Varying an antibody against bacterial translation initiation factor IF-1

The target, IF-1: MADTEKLKMLGKIVEVLQGGNFRVQLENGITIMSHVSGKMRVNKINILPGDTVDVELSPYDLTRGRITYRHRDN

The starting antibody Fv: VH: QVQLVQSGAEVKKPGASVKVSCKASGYTLTTHHMHWVRQAPGQGLEWMGRIIPGFDATKYAPRLQDRVTMTRDTSTSTVYMELSSLRSEDTAVYYCARSELMSLDYWGQGTTVTVSS VL: DVVMTQSPLSLPVTLGQPASISCKSSQSLLDEGGMIFLNWFQQRPGQSPRRLIYWASTRASGVPDRFSGSGSGTDFTLKISRVEAEDVGVYYCMQSLQEPYTFGQGTRLEIK

Folding the sequences together gives this model.
């Protein structure tokens, strides 16, 4: 129930920032700062400009995203 | 070149409302967030709230939330801030400011609003 | 709300000398991803604020390299290595980690 309140969107990585952060352009055109999930960090998933990712946003904080998955074969 | 151009100065009486416009050029309005910040004479800066034009989503400073409304018109690349039930302490310069990556990178020229009886 | 406290509030400086402005936050400005959401703005007399520094230490485009920002956690500093006449104005720190965004009280830099 609580997890269904989060928004999931596709995004494209525009720029790698410091500290595991990324400039991401969401599918609706919005550019936001996003960080990788702890799971992706533990699994050492490489993220590069141009990659397509899943981004999770809280409806209570639409200013930041959390990257939860990196799609292959971009 | 990103540019934010605001509507002109306003003089209002207590109890009235004011609506300030901020026209964006040099980028697509819906790709960034727009914030409003005000500055009373001789005072510091106070964040009023922001609109996310791409989501049509707003958040307001708790102190102002019952009196402020922010809207946008994507066809004219313009955001608006309306403040109602004006008081003398609302006398200030009102700025729009674009945010990118949670920082305010471009500011409008400011709109002076004077509330006097 | 995150409280931002600047010192000094008034800073008279001799031309060509260094200047240093402190900003302290009531809580850490470090996010989960390791970014620090501390910003510095300059407001010249009669003008809109202008961004100088974001992410605590990244200089905004067009800002002279005599301006530098440092700090982490809750303690931050803006430095001007050699003050010039055009640097007169009020300097504000701002946190953007969470909404509402909050500003320091401002530091008025004057040439004595």

The site spans the strands bearing target L17, N21, R23, I30, M33 and H35, and a loop carrying L62, T63 and R64. Antibody residues are marked HC (heavy chain) or LC (light chain) and numbered sequentially along each chain; unmarked residues belong to the target. All structures and shifts in binding are computed predictions, with no measurement to confirm them. Each candidate is compared with the baseline, the best design so far.

HC L101 rests against R23 and M33. With HC L101H, would the antibody hold the target more firmly? No, far less firmly, the prediction says. The candidate has no reliable modelled placement, but a polar ring probably suits methionine and the arginine's carbon stem less well than leucine does.

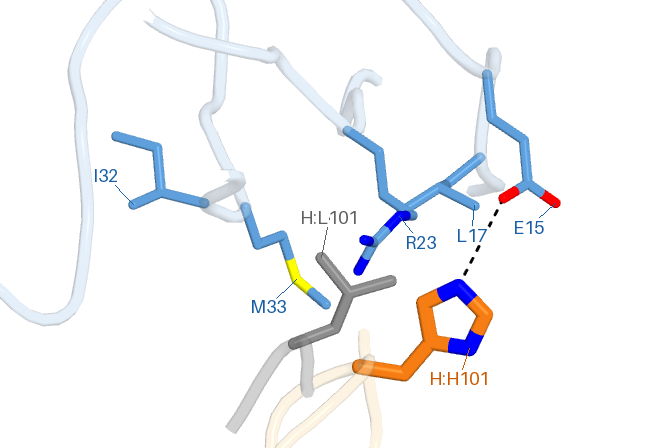
HC L101H near target L17, R23 and M33, with the old side chain gray, the new orange and the target blue. Here and below, any dashes link polar atoms that lie close in one sampled model; the text goes by what most predictions agree on, which may be fewer bonds.

HC M102 leans on R64, and the backbone of LC G33 hydrogen-bonds to N21. True or false: HC M102T/LC G33P would cost some binding? False; predicted binding is retained, and the baseline stands. Threonine only grazes M33 and R64, proline trades the N21 bond for packing against H35, and LC F37 reaches R64. These gains and losses may cancel.

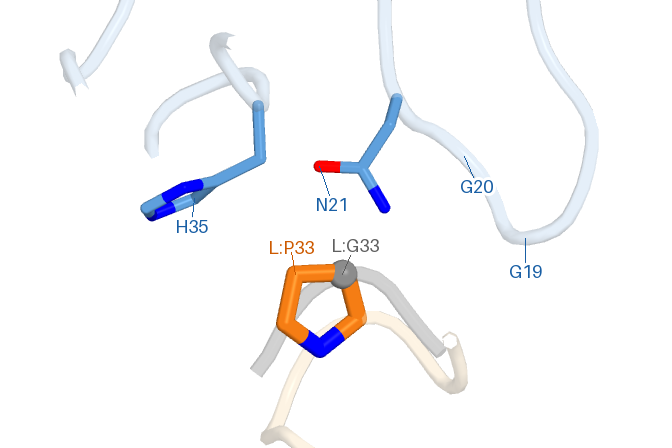
LC G33P beside target N21 and H35.

LC L97 hydrogen-bonds to R64 through its backbone. Does LC L97F make the antibody less sticky toward the target? No, it is modelled as about equally sticky, and is not adopted. Phenylalanine keeps the backbone bond and adds no contact, so extra hydrophobic bulk seems to offer nothing here.

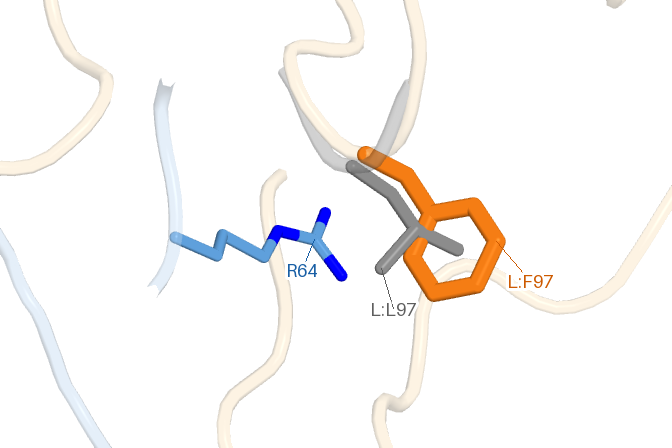
LC L97F beside target R64.

HC M102G removes the side chain that lies against R64. Would passing it over mean missing a better binder? No, it is expected to bind about the same. Glycine makes no lasting contact, but LC F37 again settles against R64, perhaps covering for the methionine.

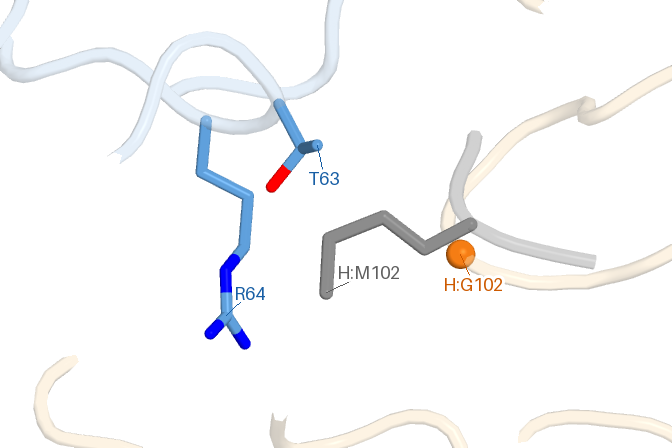
HC M102G near target T63 and R64.

HC H33 contacts T63, while LC G33 has its backbone bond to N21. What is the impact of HC H33N/LC G33Q on binding? Strongly negative, by prediction. No dependable complex emerges. Asparagine may fail to replace the ring against T63, or glutamine may disturb the light-chain loop; the pairing leaves this open.

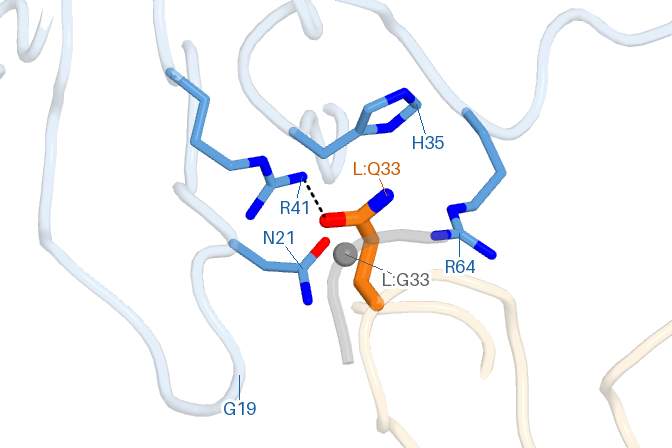
LC G33Q near target N21 and H35.

LC F37 sits against M33. After LC F37S, does the antibody attach better? No, its computed attachment is about as before, so phenylalanine stays. Serine loses M33 and only brushes R64. The ring may be dispensable because HC L101, LC M35 and LC W55 also cover M33.

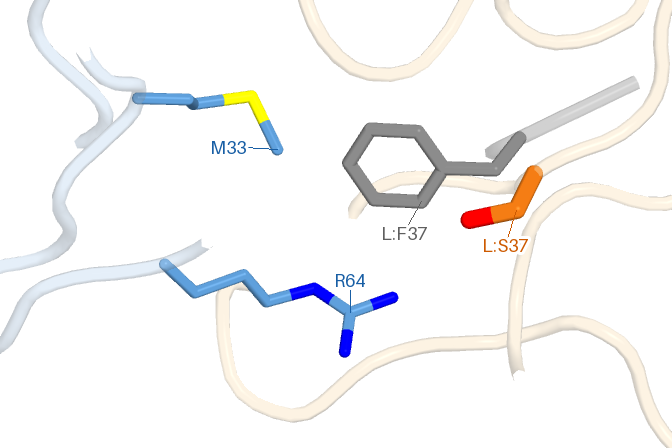
LC F37S near target M33 and R64.

HC G54 skims N28 and I30, and HC F55 nestles against M9, I30 and L62. Would HC G54L/HC F55N give a firmer hold? No, the predicted hold is weaker. The bound arrangement is uncertain. Asparagine is plausibly a poor partner for this hydrophobic patch, and leucine may crowd the space glycine leaves, but neither change is tested alone.

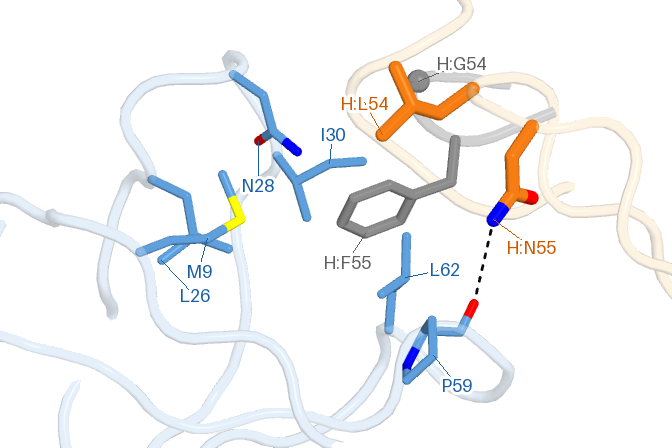
HC G54L/HC F55N near target M9, N28, I30 and L62.

HC G54 lies lightly against N28 and I30, as HC A57 does against L62. True or false: HC G54Q/HC A57T would cost binding? True, and the predicted loss is large. The new contacts cannot be trusted. Both candidates that replace HC G54 decline, suggesting that this loop needs glycine's small size or flexibility, though each carries a second change.

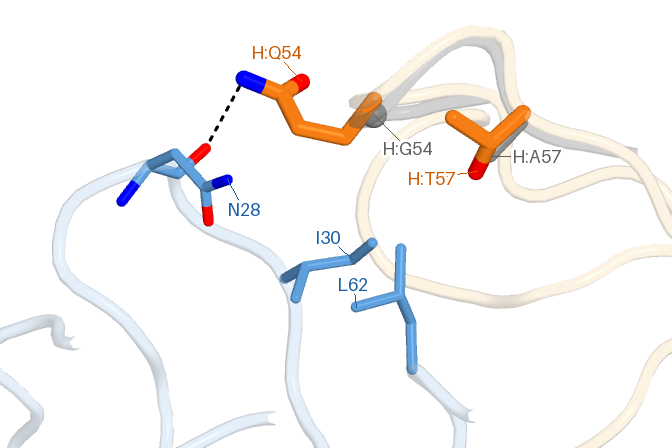
HC G54Q/HC A57T near target N28, I30 and L62.

Does LC G33P alone, replacing the glycine bonded to N21, leave the antibody less sticky? No, it is predicted to be about as sticky, and the baseline is unchanged. Proline gives up the hydrogen bond but rests against N21 and H35, which may repay the loss.

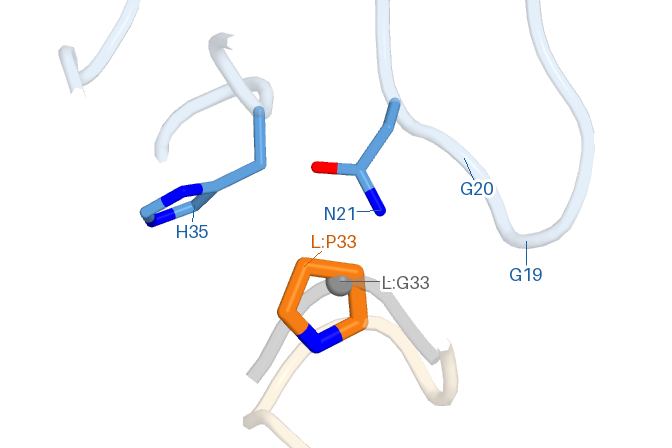
LC G33P with target G19, G20, N21 and H35.

LC G33K/LC W55Y replaces that same N21 partner and a tryptophan lying on L17 and M33. Would skipping it mean missing a better binder? No, predicted binding falls steeply. With no credible placement, the cause is unclear. Tyrosine may cover the hydrophobic surface less fully, and lysine brings positive charge toward a site already bearing arginines.

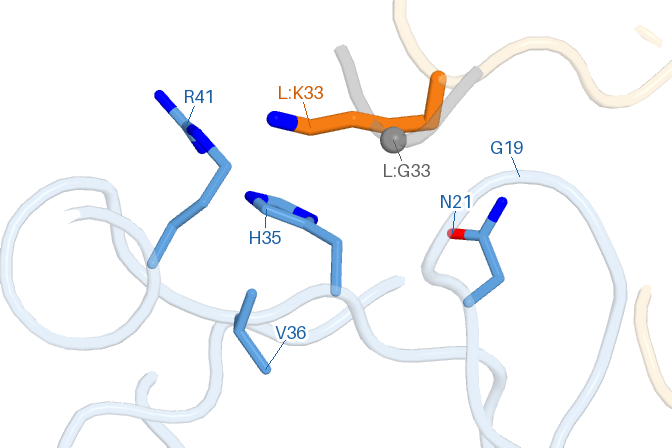
LC G33K near target N21, H35 and R41.

How would you describe the impact of LC W55I, which replaces only the tryptophan on L17 and M33? Negative, according to the prediction. The complex is again uncertain, but a short, branched side chain probably cannot span both residues as the broad ring does. Being hydrophobic seems insufficient here.

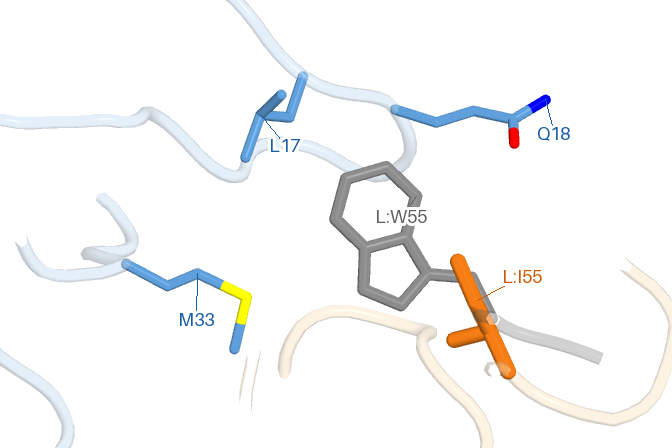
LC W55I near target L17, Q18 and M33.

LC L97 holds R64 only through its backbone. After LC L97N, does the antibody attach better? Yes, it is predicted to, and this candidate becomes the baseline. Asparagine keeps the backbone bond and adds a side-chain hydrogen bond to R64, while HC M102 gains contact with T63. The amide likely gives arginine a polar partner that neither leucine nor phenylalanine can supply.

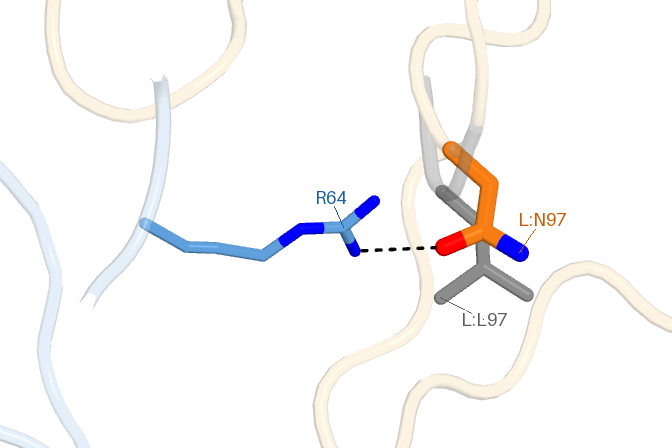
LC L97N beside target R64.

HC E100 forms a salt bridge with R23. Would HC E100Q hold the target more firmly? No, the computed hold is far weaker. No reliable complex is obtained. Glutamine has nearly the shape of glutamate without its charge, which points to the lost attraction to R23.

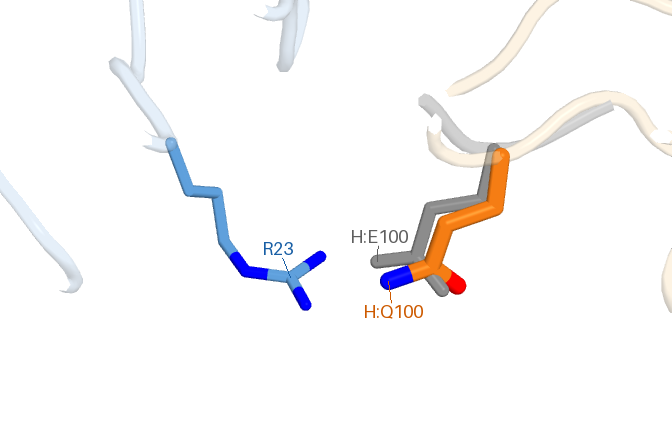
HC E100Q, overlaid on the earlier design's pose, beside target R23.

True or false: HC E100D, which shortens the acid paired with R23, would cost binding? False; it gains predicted binding and joins LC L97N in the baseline. Aspartate keeps the salt bridge, so the contacts alone do not explain the gain. A shorter side chain may give up less freedom when it pairs.

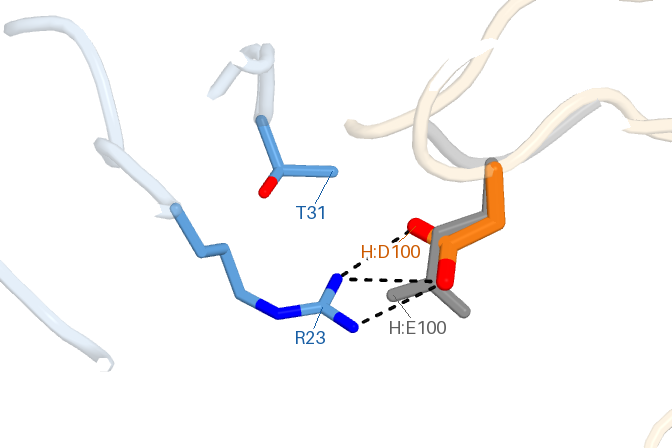
HC E100D near target R23 and T31.

HC M102 now lies against T63 and R64, and LC F37 against M33. Does HC M102D/LC F37D make the antibody less sticky? Yes, far less sticky in the prediction. Its placement is unresolved. Each position has separately tolerated a small neutral residue, so the trouble may be burying charges near M33, even with R64 close by, or losing both large side chains together.

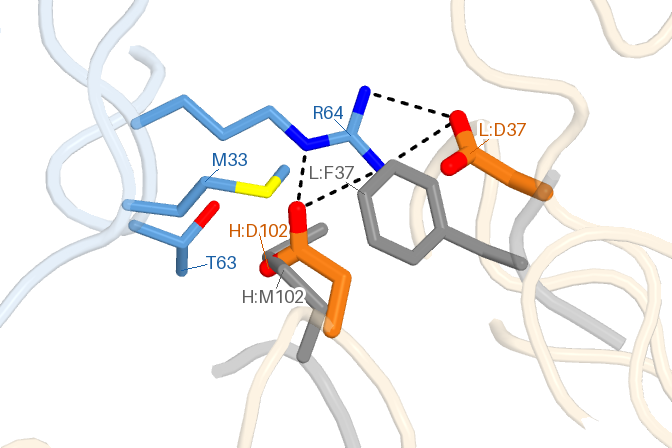
HC M102D/LC F37D near target M33, T63 and R64.

In the baseline, HC F55 touches M9, I30, L57 and L62, while HC S99 has no stable contact. Would passing over HC F55L/HC S99L mean missing a better binder? Yes, it is expected to bind better, and both changes are kept. HC L55 retains only I30, but HC L99 reaches T63, HC H33 adds L62 and LC F37 adds R64. Closer packing around that target loop may outweigh the ring's lost contacts, though neither change can be credited alone.

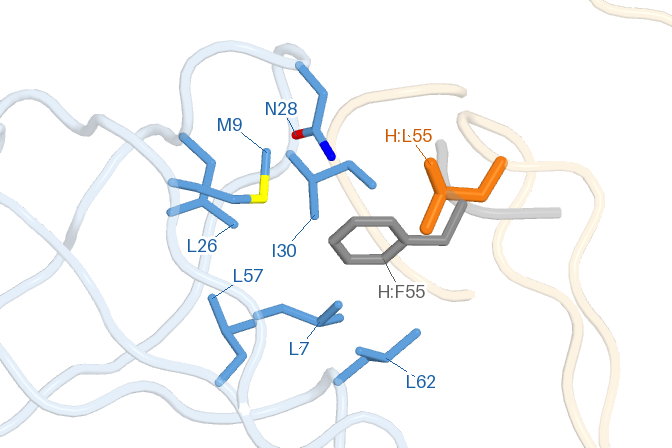
HC F55L near target M9, I30, L57 and L62.

The best design overall carries HC F55L/HC S99L/HC E100D/LC L97N and is predicted to bind far better than the start.

Its sequence: VH: QVQLVQSGAEVKKPGASVKVSCKASGYTLTTHHMHWVRQAPGQGLEWMGRIIPGLDATKYAPRLQDRVTMTRDTSTSTVYMELSSLRSEDTAVYYCARLDLMSLDYWGQGTTVTVSS VL: DVVMTQSPLSLPVTLGQPASISCKSSQSLLDEGGMIFLNWFQQRPGQSPRRLIYWASTRASGVPDRFSGSGSGTDFTLKISRVEAEDVGVYYCMQSNQEPYTFGQGTRLEIK

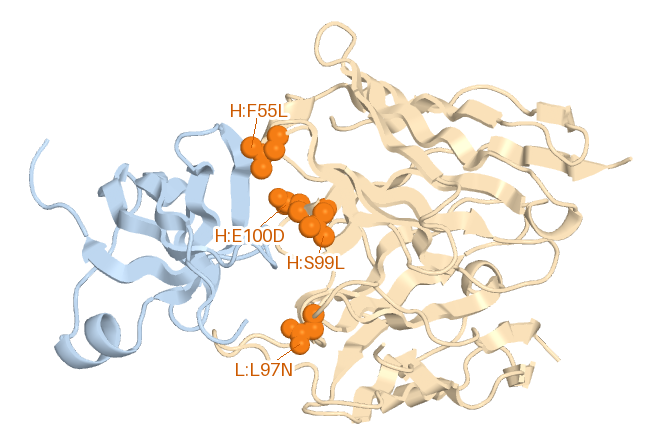
The whole final complex, with the target pale blue, the antibody pale orange and side chains that differ from the start as orange spheres.

What does IF-1 want from a binder? The predictions favor well-matched partners for its arginines. R23 calls for an acid at HC 100, with aspartate ahead of glutamate. R64 suits a hydrogen-bonding asparagine at LC 97, and in the final model it also forms a salt bridge with LC D31.

Around these polar contacts, the predictions favor hydrophobic cover: leucine at HC 101 and tryptophan at LC 55 over L17 and M33. In the best design, HC H33, HC I52 and HC L99 line the L62 and T63 loop, HC L55 meets I30, and HC T31 pairs backbone to backbone with target T31. There is some latitude for glycine at HC 102, serine at LC 37 or proline at LC 33, each taken singly.

The predictions argue against neutralizing HC 100, putting histidine at HC 101 or shrinking LC W55. Less certainly, because the changes come in pairs, they also discourage replacing HC G54 or HC H33, placing long polar side chains at LC 33, and putting acids at both HC 102 and LC 37.